Scientist: The target is an acyl carrier protein from Eubacteriales, and the binder is a nanobody.

Target: MEVWNIITQKIEDIKDVTVPITRESHLYTDLGFDSLAFVSLLFRLEEDFQISFGITEIEQCLQAGRLSELMESKIRERERVRRRP

Starting binder: QVQLQESGGGLVQPGGSLRLSCAASGSPVIDYFMGWYRQPPGKQREWVATIFPTGLLRYADSVKGRFAISRDNAKNTVYLQMNDLKPEDTAVYYCNALRRRDVSWGQGTQVTVSS

Modelled complex:
């Protein structure tokens, strides 16, 4: 399943606003997130995909598209590590 | 477990200023997303501002340019400087500390802006 589709579904489950989600959507200003919602989203993604976000990385992913790119990068890194051993 | 205690609320005229303090104990504030929320009379609690562990700041649109959140790690305290106060800023203001599986709220401090 494409990472973008997974992220948009999880954002839809959290947000109460009806605006469409685009890669340019800012989670706070466009989609109505506060820090409770944002941190909840991040923990859910870490758990579901067995990845870990660094604290400086999370401030770079306040837009939906940036979060998707970070997720894809983390998943590719996991796949490279598994192939080596 | 972090414990939070707000102070600095009061009655102020429109255009005035107040500084709220949130003194924390039990854990360092630098480890948390520290934030301010407010509950206006008869309304749901709404987010005001957050300071990230890294120091990144986020504000609700309604307070941007008028309010400033800051953190003093040595005093383990978070502040909300509120300038150019308006009647619609009248609310109980709550301090919040958030990290993985750890959410704490203060008891709240009343801010009343009235002419």

Where is the site?

Colleague: Mostly on helices, where the target's Leu36, Val39, Leu42, Phe43, Ile55 and Ile58 offer hydrophobic surface alongside acidic Glu46 and Glu59. Numbering is sequential along each chain, not by an antibody scheme. These structures and binding effects, however plausible, are computed rather than measured.

Scientist: Taking the starting binder as our template, tell me plainly whether Leu98Phe/Arg100Lys helps or harms binding.

Colleague: It is predicted to harm it. In CDR3, Leu98 packs against the target's Ser35, Leu36 and Val39, while Arg100 touches its Phe43 and forms a salt bridge with its Glu46. The mutant has no reliable pose, so extra bulk and shorter reach both remain suspects.

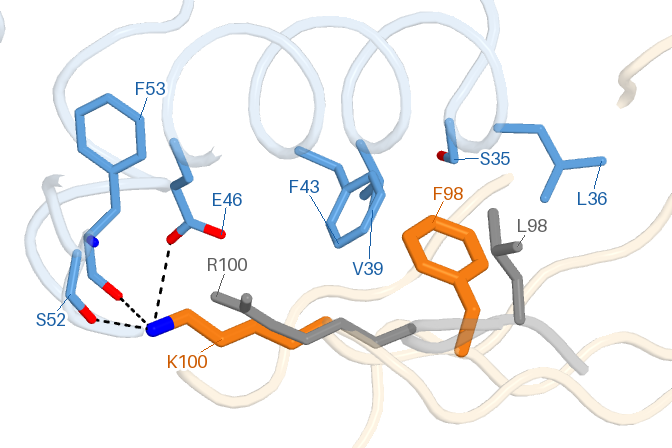
Leu98Phe/Arg100Lys near the target's Leu36, Val39 and Glu46, with old side chains gray, new ones orange and target residues blue. Only one of the repeated predictions is pictured each time, with dashes for its possible hydrogen bonds; the discussion ignores those that don't recur across predictions.

Scientist: Is the Phe33Tyr/Thr50Tyr version a better binder than the template?

Colleague: No, it is predicted to be poorer. Phe33 in CDR1 rests on the target's Val39, and Thr50 in CDR2 hydrogen-bonds to its Ser35. Tyrosine might crowd that short contact, but the mutant's placement is uncertain.

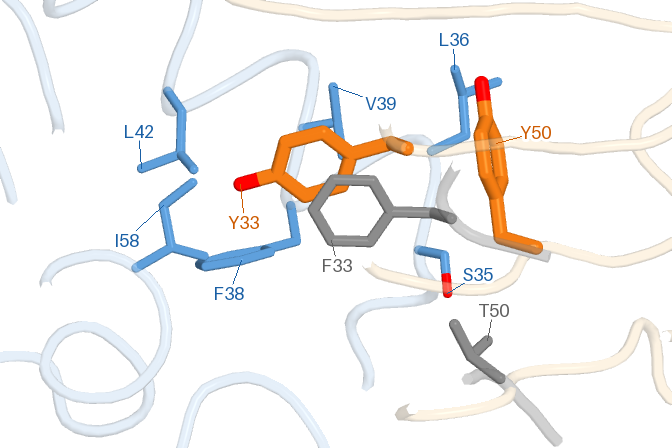
Phe33Tyr/Thr50Tyr near the target's Ser35 and Val39.

Scientist: Does Phe52Tyr/Leu56Phe reduce binding?

Colleague: Yes, in the prediction. Within CDR2, Phe52 lies against the target's Phe38, Glu59 and Leu62, and Leu56 also touches that glutamate. Both side chains grow, but no dependable pose shows whether either clashes.

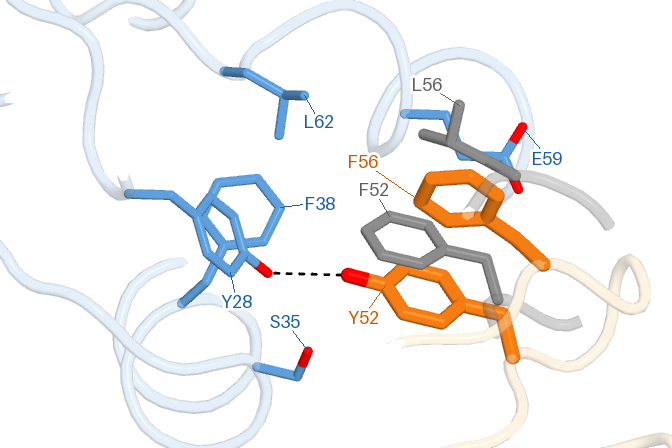
Phe52Tyr/Leu56Phe near the target's Phe38, Glu59 and Leu62.

Scientist: Does Phe52Trp/Arg100Gly loosen the binder's hold?

Colleague: Yes, the modelled hold is reduced. Glycine cannot make the salt bridge to the target's Glu46, and tryptophan needs more room than phenylalanine. The mutant's position is unresolved, and either could be responsible.

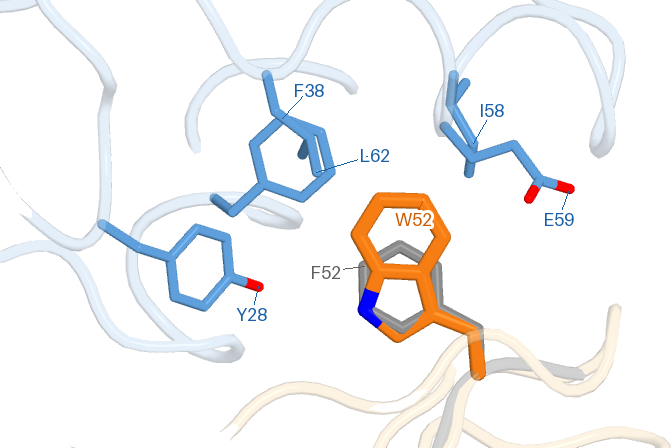
Phe52Trp laid onto the template's pose, near the target's Phe38 and Leu62.

Scientist: Does Arg99Trp help or harm?

Colleague: It helps, by prediction, and becomes the template. Arg99 in CDR3 has no steady contact, whereas tryptophan packs against the target's Ile58, probably burying hydrophobic surface. The binder's Arg100 also gains a hydrogen bond to the target's Ser52.

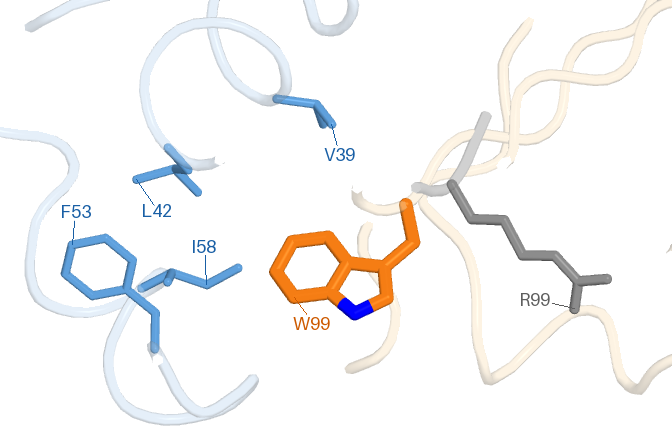
Arg99Trp near the target's Leu42 and Ile58.

Scientist: Is Phe52Tyr/Thr54Val a better binder than this template?

Colleague: No, a far poorer one is expected. Phe52 now touches the target's Tyr28 and Leu62, and Thr54 in CDR2 hydrogen-bonds to its Glu59. Valine lacks the necessary hydroxyl, which may matter, though no trustworthy pose emerges.

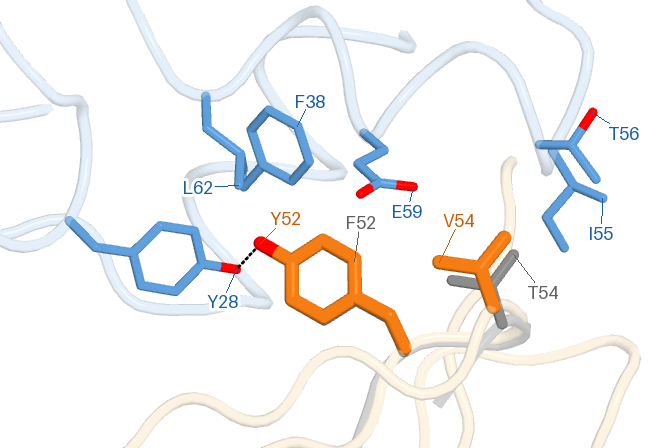
Phe52Tyr/Thr54Val near the target's Tyr28, Glu59 and Leu62.

Scientist: Does Thr54Ser reduce binding?

Colleague: No, predicted binding holds, and the template stays. Serine keeps the hydroxyl and hydrogen-bonds to the target's Glu59, adding a backbone bond but losing threonine's packing there and on the target's Thr56. The methyl group seems dispensable.

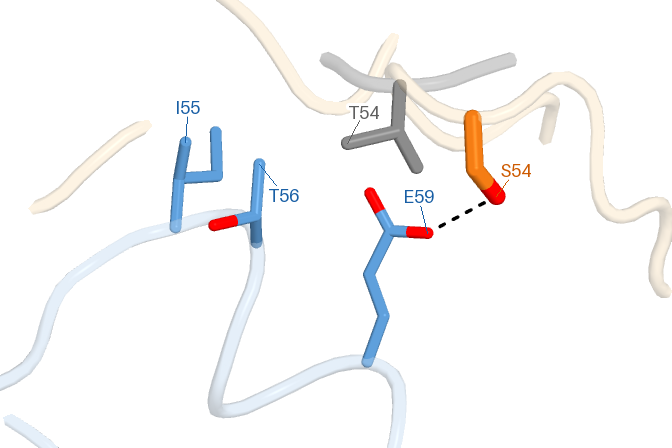
Thr54Ser beside the target's Thr56 and Glu59.

Scientist: Does Pro53Ile/Leu98Thr weaken the hold?

Colleague: Yes, the computed hold is much reduced. Pro53 in CDR2 touches the target's Ile55 and may stiffen the loop, while threonine brings polarity toward the target's Leu36 and Val39. Both explanations are guesses without a credible pose.

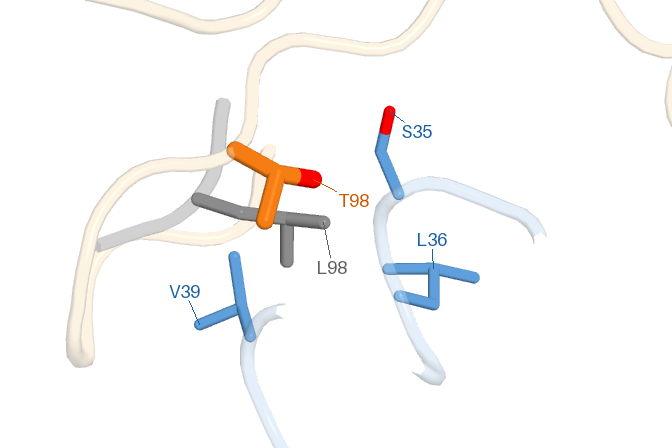
Leu98Thr near the target's Ser35, Leu36 and Val39.

Scientist: Plainly, does Phe52Arg/Arg58Lys help or harm?

Colleague: It is predicted to do great harm. The binder's Phe52 and Arg58, both in CDR2, pack against the target's Tyr28. Losing their flat ring and guanidinium faces could undo that packing, but the mutant cannot be placed reliably.

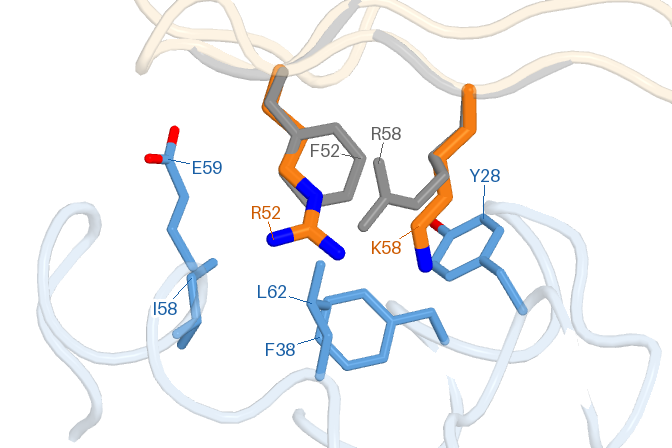
Phe52Arg/Arg58Lys laid onto the template's pose, near the target's Tyr28 and Leu62.

Scientist: Does Leu56Arg make a better binder?

Colleague: No, a poorer one in the model. Leucine packs against the target's Glu59, whereas arginine touches its Leu62 and forms no salt bridge. Evidently a nearby acid does not guarantee a partner for positive charge.

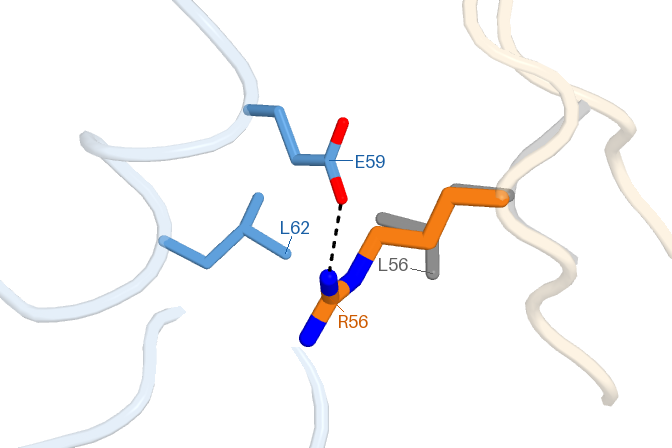
Leu56Arg near the target's Glu59 and Leu62.

Scientist: Does Phe33Tyr/Arg58Ser reduce binding?

Colleague: Yes, predicted binding falls. Tyrosine keeps phenylalanine's current contacts with the target's Phe38, Val39 and Ile58 and adds its Ile55, but serine hardly reaches its Tyr28. That lost packing may be the cost, or a hydroxyl among hydrophobic neighbors.

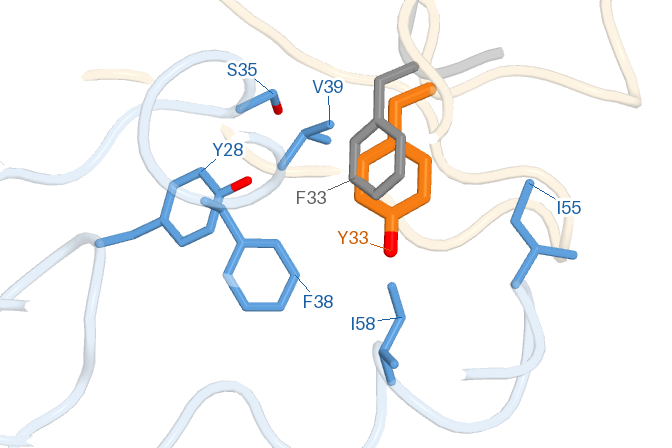
Phe33Tyr near the target's Phe38, Val39, Ile55 and Ile58.

Scientist: Does Leu98Tyr/Trp99Tyr reduce the hold?

Colleague: Yes, sharply, according to the prediction. One mutation puts a bulky polar ring by the target's Leu36 and Val39, and the other shrinks the ring against its Ile58. No clear pose shows which matters.

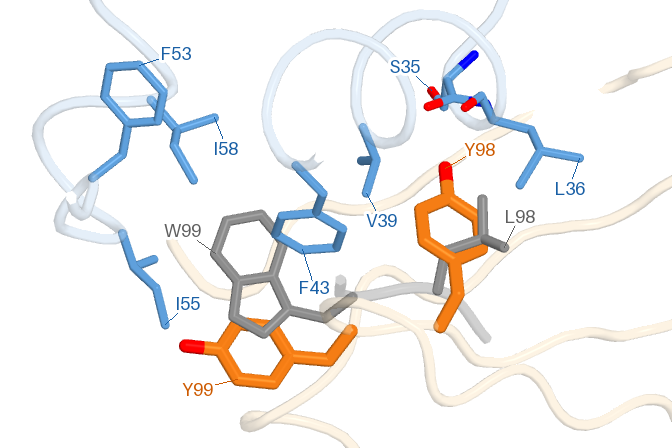
Leu98Tyr/Trp99Tyr near the target's Leu36, Val39 and Ile58.

Scientist: Does Phe33Leu/Leu98Val help or harm?

Colleague: It is predicted to help greatly, and becomes the template. Leu33 trades the target's Phe38 and Val39 for its Ser35 and Ile55, keeping its Ile58, while Val98 retains leucine's partners. The binder's framework Tyr37 gains a hydrogen bond to the target's Asp34 but loses one to its Leu36 backbone. Smaller side chains may seat the binder better, though neither earns the credit alone.

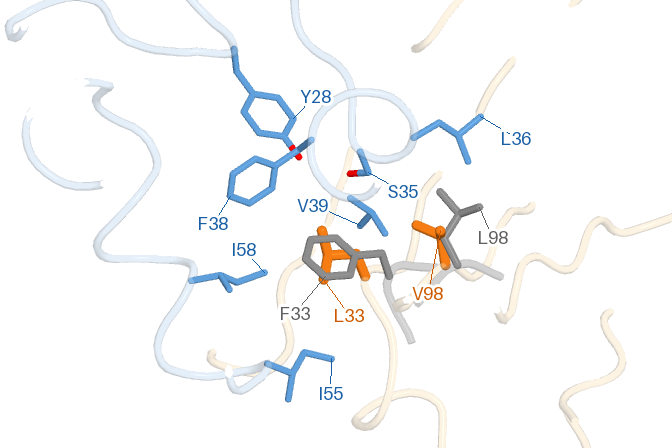
Phe33Leu/Leu98Val near the target's Ser35, Leu36, Val39 and Ile55.

Scientist: Is the Trp99Met version better still?

Colleague: No, it is expected to bind far more poorly. Trp99 now spans the target's Val39, Leu42, Gly54, Ile55 and Ile58, and methionine keeps only Ile55. This patch apparently needs breadth as well as hydrophobicity.

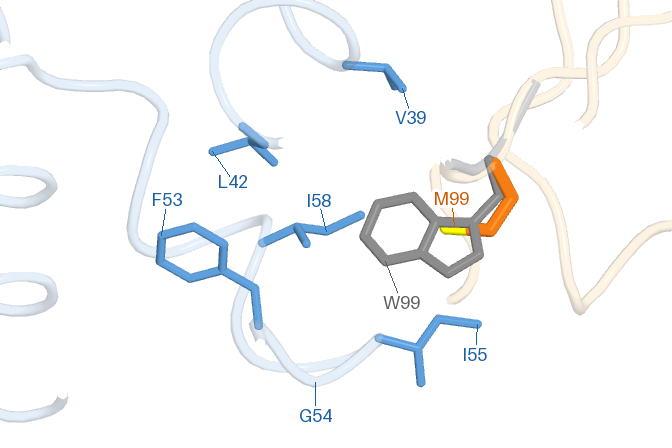
Trp99Met near the target's Leu42, Ile55 and Ile58.

Scientist: Does Thr54Ser/Arg100Ile reduce binding?

Colleague: No, it increases predicted binding, so both mutations enter the template. Ser54 keeps the hydrogen bonds to the target's Glu59. Ile100 gives up arginine's polar bonds but packs against the target's Val39, Leu42, Phe43, Glu46 and Phe53, while the binder's Arg101 takes over the Glu46 salt bridge. Serine alone is neutral on an earlier template, so isoleucine probably drives the gain.

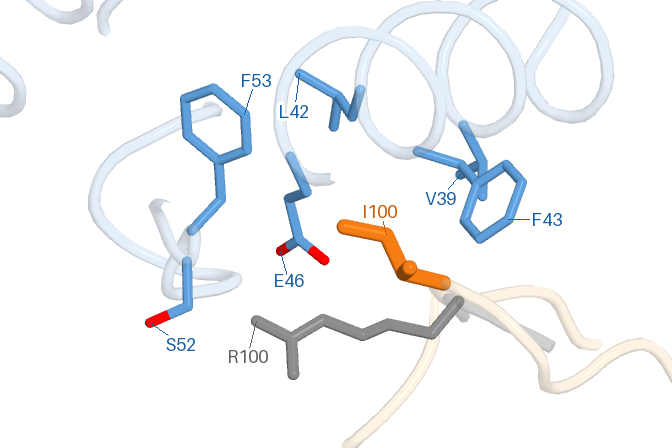
Arg100Ile near the target's Leu42, Phe43, Glu46 and Phe53.

Scientist: Does Trp99Arg loosen the hold?

Colleague: Yes, the modelled hold weakens. Tryptophan covers the target's Leu42, Phe53, Gly54, Ile55 and Ile58, whereas arginine only grazes its Val39. A flexible, charged chain seems ill-suited to this greasy patch.

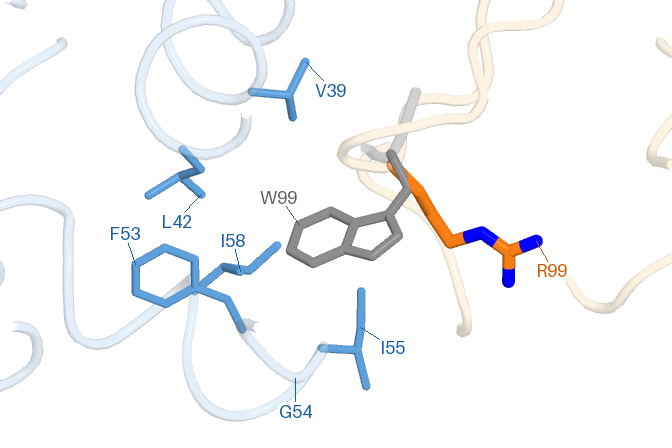
Trp99Arg near the target's Leu42, Phe53 and Ile58.

Scientist: Does Asp31Gln/Val103Tyr help or harm?

Colleague: Neither, really, in the prediction, so the template stays. In CDR1, both aspartate and glutamine merely brush the target's Ile55. In CDR3, tyrosine loses valine's contact with the target's Leu36, suggesting that contact is peripheral.

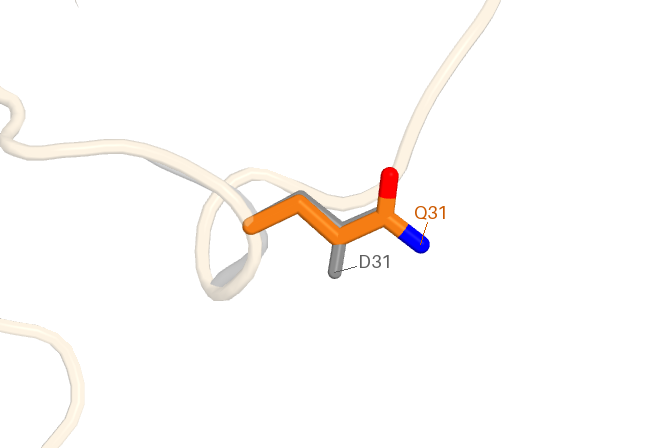
Asp31Gln, with no target residue close enough to be drawn.

Scientist: Is Ser54Asp/Ile100Val a better binder than the template?

Colleague: No, it is predicted to be far poorer. Aspartate could repel the target's Glu59, and valine offers less surface to its Leu42 and Phe43. With the pose uncertain, neither can be singled out.

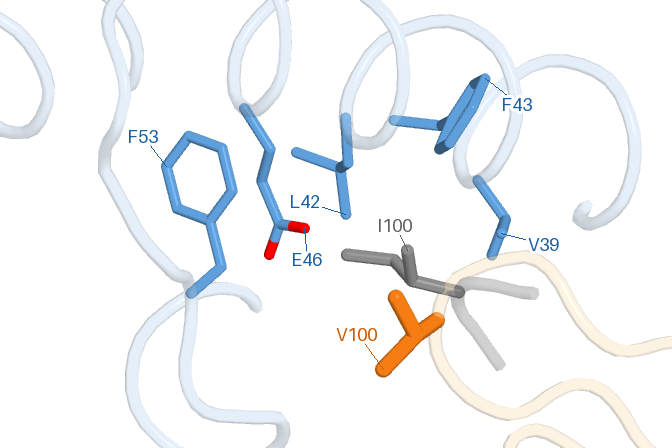
Ile100Val laid onto the template's pose, near the target's Leu42 and Phe43.

Scientist: Which design is best overall?

Colleague: The one carrying Phe33Leu/Thr54Ser/Leu98Val/Arg99Trp/Arg100Ile. Its modelled interface is confident, and it is predicted to bind far better than the starting nanobody.

Its sequence: QVQLQESGGGLVQPGGSLRLSCAASGSPVIDYLMGWYRQPPGKQREWVATIFPSGLLRYADSVKGRFAISRDNAKNTVYLQMNDLKPEDTAVYYCNAVWIRDVSWGQGTQVTVSS

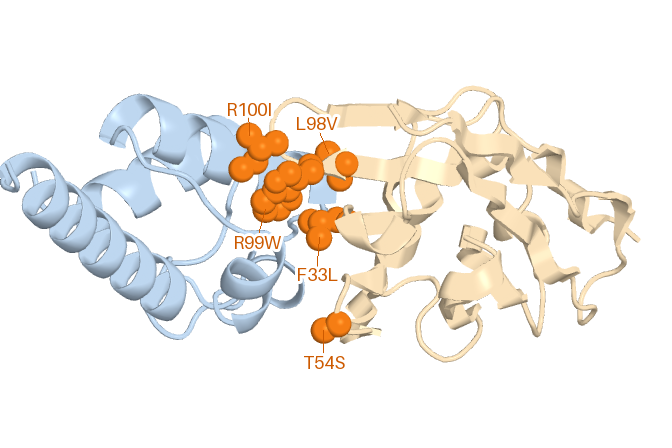
The whole final complex, with the target pale blue, the binder pale orange and side chains that differ from the start as orange spheres.

Scientist: So what does this target want from a binder?

Colleague: The predictions favor a hydrophobic CDR3, with broad Trp99 over the target's Leu42, Ile55 and Ile58, and Ile100 against its Phe43 and Phe53. They favor compact aliphatic side chains at binder positions 33 and 98, taken together.

Around that core, the favored design keeps a small hydroxyl at binder position 54 for the target's Glu59, Phe52 and Arg58 against the target's Tyr28, and Arg101 paired with the target's Glu46 and Glu47. In the framework, Tyr37, Trp47 and Trp105 cover the target's Asp34 and Leu36.

The predictions disfavor methionine or arginine at binder position 99, and arginine at 56. More tentatively, since these come only from paired mutations, they argue against aromatic rings at 98, replacing Phe52, and losing the hydroxyl at 54.